# Reshaping a nanobody against a cupin domain

Our starting design was a 117-residue nanobody, modelled against a cupin type-2 domain-containing protein from Coriobacteriia.

The target: MMIDFSSVEAVSHTNFKGGTGSVTMQAVDDGSVRVMRATLHPHSSLGLHRHMGDAEVAYVLSGTGRIIDDGIERPLTPGALTYCPNGKEHQIVNDGDEDLVVLAVIPRLSDEHPAE

The starting nanobody: QVQLVESGGGLVQAGDSLRLSCAASGRTEGLFLMGWFRQAPGKERERVASILPFIDDTDYADSVKGRFTISRDNAKRTLYLQMNTLKPEDTAVYYCAAKDVFDEDYWGQGTQVTVSS

Computed backbone of the complex, before any changes:
Amino acid sequence: MMIDFSSVEAVSHTNFKGGTGSVTMQAVDDGSVRVMRATLHPHSSLGLHRHMGDAEVAYVLSGTGRIIDDGIERPLTPGALTYCPNGKEHQIVNDGDEDLVVLAVIPRLSDEHPAE
Amino acid sequence: QVQLVESGGGLVQAGDSLRLSCAASGRTEGLFLMGWFRQAPGKERERVASILPFIDDTDYADSVKGRFTISRDNAKRTLYLQMNTLKPEDTAVYYCAAKDVFDEDYWGQGTQVTVSS
Repeated sequence: MMIDFSSVEAVSHTNFKGGTGSVTMQAVDDGSVRVMRATLHPHSSLGLHRHMGDAEVAYVLSGTGRIIDDGIERPLTPGALTYCPNGKEHQIVNDGDEDLVVLAVIPRLSDEHPAE
Repeated sequence: QVQLVESGGGLVQAGDSLRLSCAASGRTEGLFLMGWFRQAPGKERERVASILPFIDDTDYADSVKGRFTISRDNAKRTLYLQMNTLKPEDTAVYYCAAKDVFDEDYWGQGTQVTVSS
């Protein structure tokens, strides 16, 4: 199976997970893994959050920003790859004037089929 | 915002079939999980059936396997529950529910299904 993000509808959210500004996601999810291209618009952030029952790999496609990784801040530049294991918290921040675009993969530790 | 509206409930006899519909409107493109729940009087709400649209994968509660079928029509933005061989134990309010890629939950108002013996 191939995923073409140009065929995946973009969905936007303001203040996602308590962050700032807006984030746009083109995401697919098969219950086992979410795969998405996420765009943090200028002066936007994903709020600080802990992964519970999943983990996150994020690869910077373009733009720059910062990650706060379990309390430790690091710069993000194109080609950087971050890993937030299950039970750890992180936040991605775009303080700049251009979009920060990442490929994110969020595998679940267990597959579930519930609404709730 | 997403709105979900159920229809097709009613009073039927044991052994009958009934088809529920859930019309989805608003920003439905981000929905990755959809399903049907039910709540009988004095009981907790339970999952009946669910679908993951991306891979077209379905799952069912044991109590309805082989009798109920979840399906969807993307052109009409409608989720269906085909209920065959209905039993009095299936009497409940049936709710349509969905989750989007921001993990927001959406619920319909419910539709009553009553199965008499």

Numbering runs sequentially along each chain, without an antibody numbering scheme. All structures and binding effects here came from a prediction model, not from the laboratory.

The nanobody used all three binding loops. CDR3 lay across the target's strands, its Phe102 against Val11, His13, Phe16 and Met25, and its Asp103 in a salt bridge with Arg34. CDR2 covered the target's Met1, the stretch from Val28 to Gly31, and His113 near the C-terminus. CDR1 touched the target's Glu9, Val11, Asp29 and Pro114.

At each step, a script changed the best design so far, which I will call the template.

## 1. F32Y/S50T

We began with F32Y/S50T, which left predicted binding essentially unchanged. In CDR1, Tyr32 kept the phenylalanine's packing on the target's Asp29 and added hydrogen bonds to Arg108 and Glu112. In CDR2, Thr50 lost the serine's hydrogen bond to the target's His113. Gain and loss may have cancelled, and the starting design remained the template.

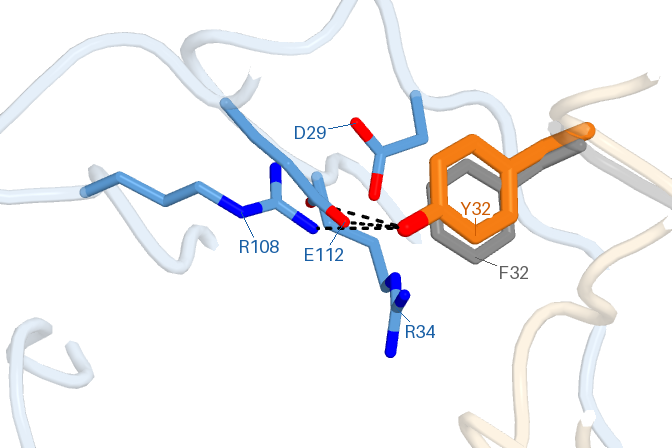
F32Y near the target's Asp29, Arg108 and Glu112, with the old side chain gray, the new one orange and target residues blue. These views use one predicted model apiece and draw its polar contacts as dashes; a bond that most other predictions lack is treated as absent in the text.

## 2. E29S/F32Y/K99R

The combination E29S/F32Y/K99R was predicted to improve binding. The binder's Glu29 had rested against the target's Glu9, acid beside acid; serine removed that charge and added a hydrogen bond. Tyr32 again bonded to the target's Arg108, while CDR3 position 99 only grazed the target with either side chain. Relieved repulsion was plausible, though no single change could take the credit. All three entered the template.

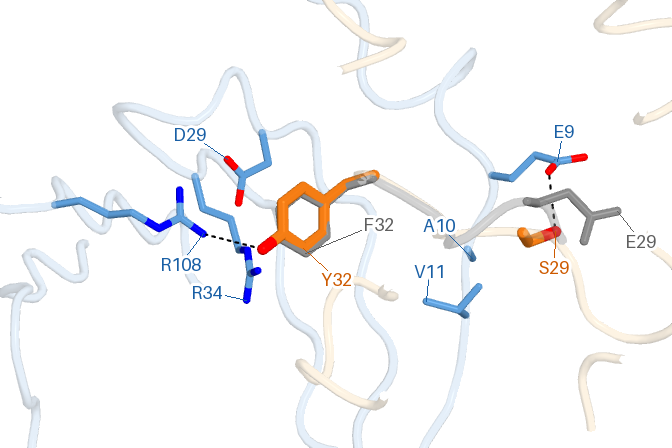
F32Y and E29S, with the target's Glu9, Asp29 and Arg108.

## 3. Y32R/I51V/D103M

Next came Y32R/I51V/D103M, predicted to impair binding severely. The model could not place this variant reliably, so we had only the old contacts to reason from. Arginine at 32 would bring positive charge toward the target's Arg108, and methionine at 103 could not form the salt bridge with Arg34. Either could have hurt, whereas CDR2's Ile51 had hardly met the target. We kept the template.

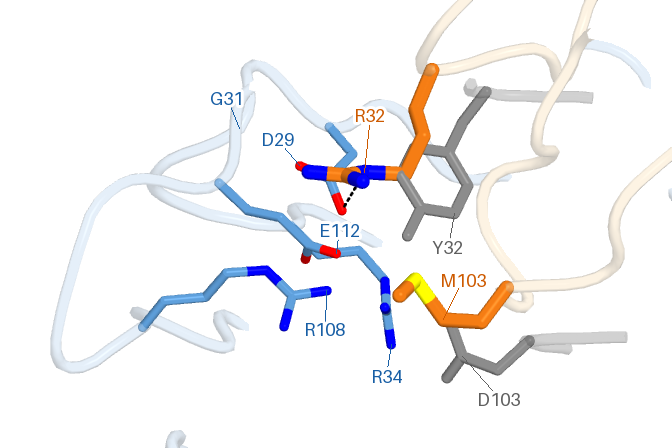
Y32R and D103M, with the target's Asp29, Arg34 and Arg108.

## 4. L52G/F54L

L52G/F54L was far inferior by the score and was discarded. Again, no dependable complex emerged. In CDR2, Leu52 had covered the target's Asp30, Gly31 and His113, and Phe54 had covered Met1, Ile3 and Val28 through Asp30. Shrinking both presumably removed too much packing, but this step could not apportion the loss.

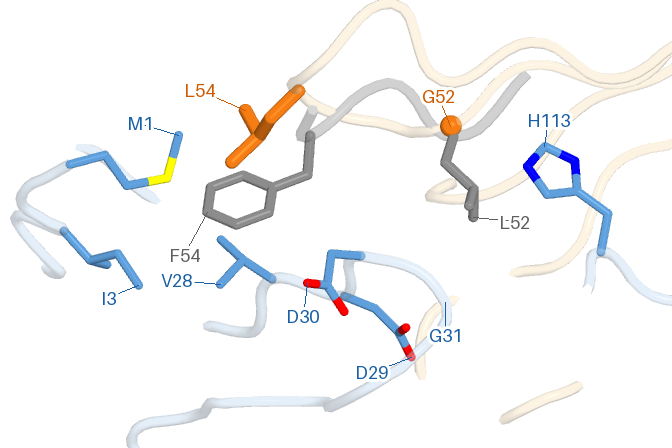
F54L and L52G, laid onto the earlier design's pose, near the target's Met1, Val28, Asp30 and His113.

## 5. F54I/D59N

With F54I/D59N, the model predicted a large impairment of binding. Ile54 still reached the target's Met1, Val28 and Asp30, but lost Ile3 and Asp29. Further along CDR2, Asn59 gave up the aspartate's contact with the target's His113. Isoleucine branches close to the backbone and may have fitted poorly, although the asparagine could equally have been responsible. Neither was kept.

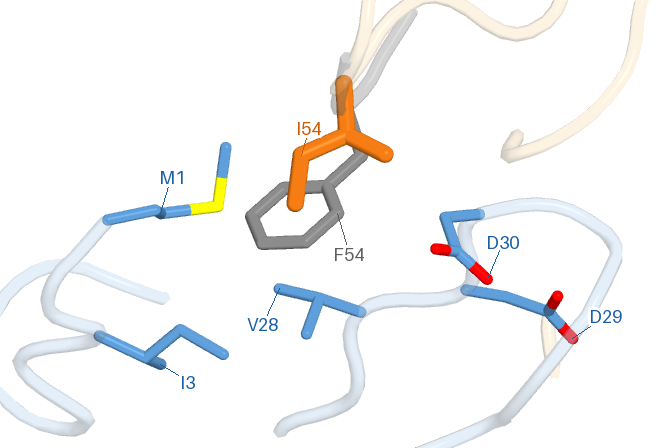
F54I, with the target's Met1, Ile3, Val28, Asp29 and Asp30.

## 6. S29V

The single change S29V was predicted to impair binding, so the serine stayed. Valine packed against the target's Glu9 and Val11, but had no hydroxyl for the hydrogen bond to Glu9. Here we had a clean comparison, and it suggested that a polar partner for this acid was worth more than extra nonpolar contact.

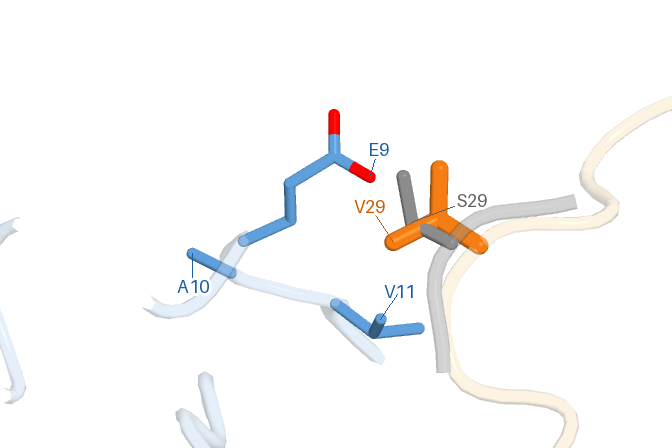
S29V beside the target's Glu9, Ala10 and Val11.

## 7. D59Q/V101M/F102A

D59Q/V101M/F102A came out inferior by the score. Gln59 gained hydrogen bonds to the target's backbone at Asp111 and His113, and Met101 spread from Ala27 onto Val28, Asp29 and Arg34. The binder's Arg47 and Arg99 also found new contacts, although Leu52 lost Asp30. But Ala102 touched only the target's Phe16, abandoning Val11, Ser12, His13 and Met25. Losing that broad aromatic contact probably outweighed the gains, and the template stood.

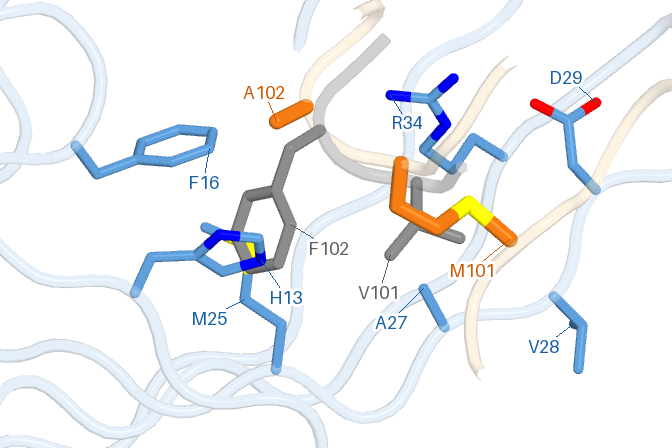
V101M and F102A, with the target's His13, Phe16, Met25, Ala27 and Arg34.

## 8. D59Y/D103G

D59Y/D103G was predicted to impair binding sharply and was dropped. Tyr59 packed on the target's His113, as aspartate had, and Tyr32 picked up Glu112. Gly103, however, made no lasting contact, so the salt bridge to the target's Arg34 was gone. Both variants lacking Asp103 had now fared very poorly, which implicated that charge pair without isolating it.

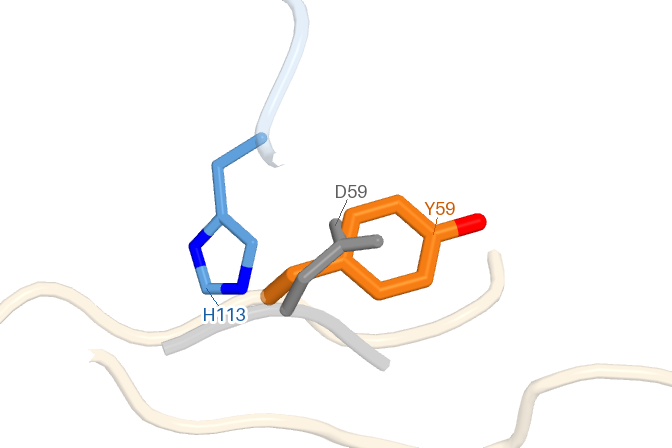
D59Y next to the target's His113.

## 9. L33G

On its own, L33G was far inferior by the score, so leucine stayed. The model found no convincing placement for the variant. Leu33 had packed only on the target's Pro114, which seemed too little to explain so large an effect. Perhaps its side chain also supported the binding loops, and flexible glycine could not.

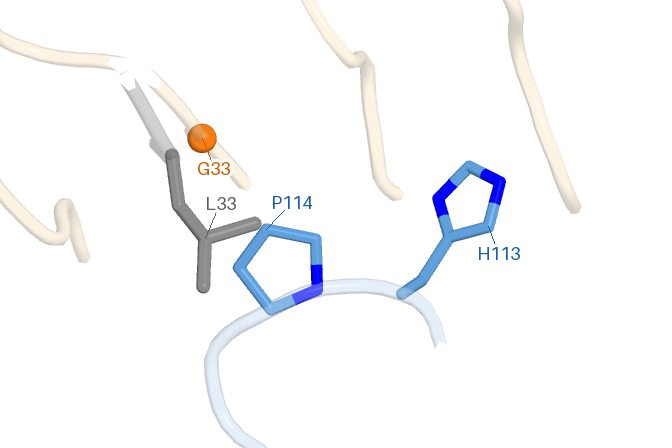
L33G, with the target's His113 and Pro114.

## 10. S29D/S50R/L52W

For S29D/S50R/L52W, the prediction was impaired binding. Asp29 in the binder put a negative charge back beside the target's Glu9, in place of a hydrogen bond. Arg50 lost the serine's bond to the target's His113, and Trp52 kept Asp30 and Gly31 but also lost His113. Each change had a plausible cost, and none was carried forward.

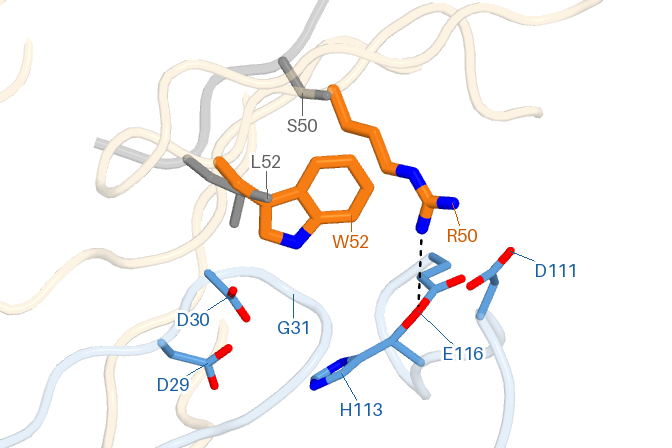
L52W and S50R, with the target's Asp30, Gly31 and His113.

## 11. Y32F/V101I

Y32F/V101I was about level with the template by the score and did not replace it. Phe32 still packed on the target's Asp29 but lost the hydrogen bond to Arg108. Ile101 kept its backbone bond to the target's Arg34 and extended its packing from Ala27 to Val11 and Met25. Either the effects offset each other, or both were small.

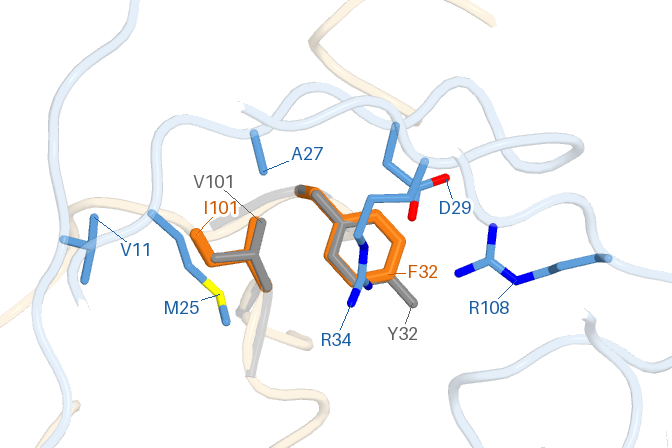
V101I and Y32F, with the target's Val11, Met25, Ala27, Asp29 and Arg108.

## 12. F54L

Taken alone, F54L was predicted to improve binding, and it joined the template. Leucine lost the target's Ile3 but held Met1, Val28, Asp30 and, unlike isoleucine, Asp29. Elsewhere, the binder's Arg27 formed a salt bridge with Glu9 and Arg99 bonded to the backbone of Glu116, while Ser29 and Phe102 each shed a little packing. The smaller side chain may have let the nanobody settle more comfortably. Looking back, this pointed to L52G as the likely cause of the loss in step 4.

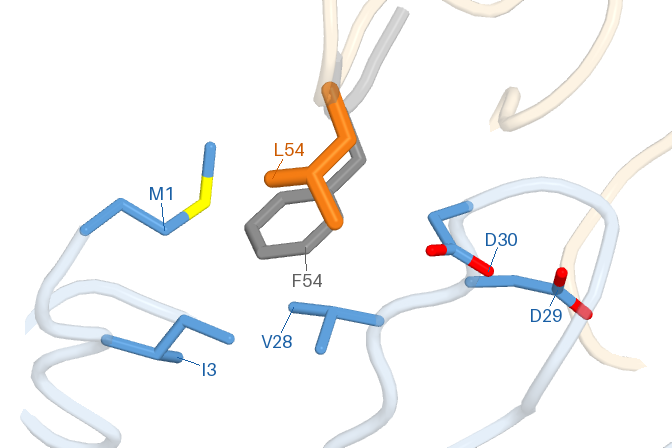
F54L, with the target's Met1, Ile3, Val28, Asp29 and Asp30.

## 13. S29P/L33I/L52A

S29P/L33I/L52A proved inferior by the score and was set aside. Pro29 traded the hydrogen bond to the target's Glu9 for packing on Val11. Ile33 left Pro114, and Ala52 merely brushed Asp30. The binder's Asp57 and Asp59 also let go of His113, and Arg99 of Glu116. Much of the hold on the target's C-terminal stretch had gone, plausibly because both leucines were replaced.

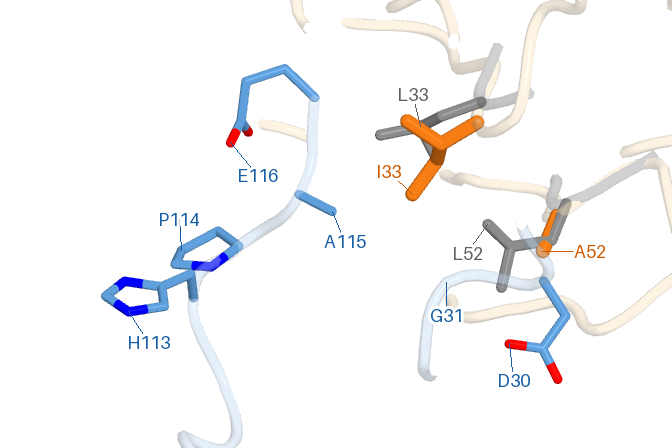
L52A and L33I, with the target's Asp30, His113, Pro114 and Ala115.

## 14. Y32S/I55T/T58I

We then saw Y32S/I55T/T58I, predicted to impair binding heavily. No trustworthy pose was available. Serine was probably too short to replace Tyr32 against the target's Asp29 and Arg108, and threonine offered less nonpolar surface than CDR2's Ile55 had laid on Asp30. Thr58 had only skimmed the target's His113. The individual costs stayed unresolved, and the template was retained.

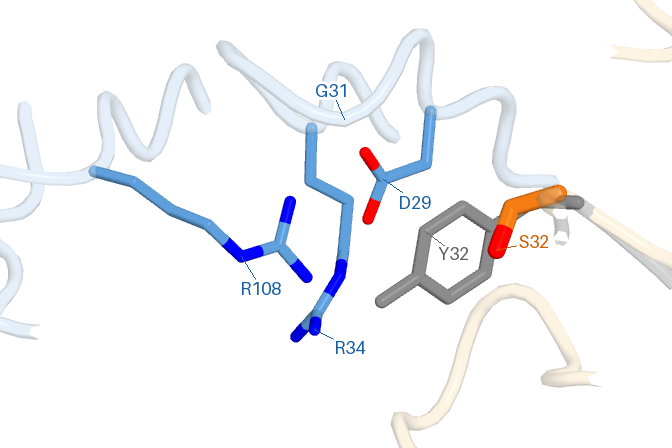
Y32S, with the target's Asp29, Gly31, Arg34 and Arg108.

## 15. G30T/M34V

The CDR1 pair G30T/M34V was superior by the score, and both changes entered the template. The contacts did not explain why. Gly30 had grazed the target's Glu9, Thr30 grazed Glu9 and Val11, and position 34 made no consistent target contact either way. A steadier loop or better internal packing was possible, but remained conjecture.

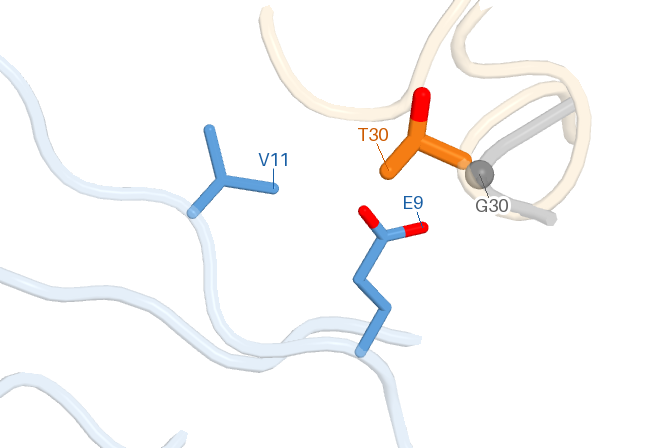
G30T near the target's Glu9 and Val11.

## 16. R27H

R27H made no appreciable difference to predicted binding and was not adopted. In CDR1, histidine replaced the arginine's salt bridge to the target's Glu9 with a hydrogen bond, and lost Val11. The binder's Leu33 also slipped off Pro114, and Leu52 and Asp59 off His113. Apparently, those particular contacts could lapse at little cost while the side chains remained.

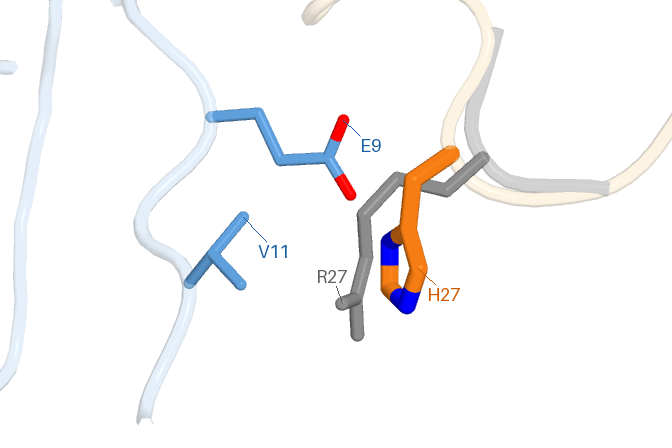
R27H beside the target's Glu9 and Val11.

## What this target wants

The best design came from step 15 and carried E29S/G30T/F32Y/M34V/F54L/K99R. It was far superior to the start by the score, with a confidently modelled interface.

Its sequence: QVQLVESGGGLVQAGDSLRLSCAASGRTSTLYLVGWFRQAPGKERERVASILPLIDDTDYADSVKGRFTISRDNAKRTLYLQMNTLKPEDTAVYYCAARDVFDEDYWGQGTQVTVSS

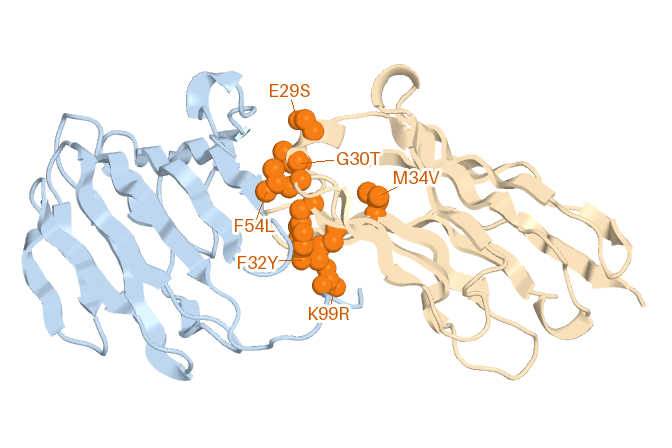
The whole final complex, with the target pale blue, the binder pale orange and side chains that differ from the start as orange spheres.

So what did the predictions favor? In CDR3, they favored an aromatic ring at 102 over the target's Val11, His13, Phe16 and Met25, and an acid at 103 facing Arg34, although both were tested only alongside other changes. Valine or isoleucine at 101 lay on the target's Ala27, with its backbone bonded to Arg34.

In CDR2, they favored medium-sized nonpolar side chains, Leu52, Leu54 and Ile55, around the target's Val28 to Gly31. At 54, leucine beat phenylalanine directly. Variants with glycine, alanine or tryptophan at 52 all fell behind, as did every variant replacing Asp59.

In CDR1, they favored polar partners for the target's Glu9, namely serine at 29 and arginine or histidine at 27, along with an aromatic ring at 32 and leucine at 33. Thr30 and Val34 were favored as a pair, for reasons the contacts left open.

The predictions argued against putting an acid or a nonpolar side chain at 29, giving up the salt bridge to Arg34, or cutting the binder's Leu33, Leu52 or Phe102 down to glycine or alanine. Added contacts alone did not ensure better predicted binding.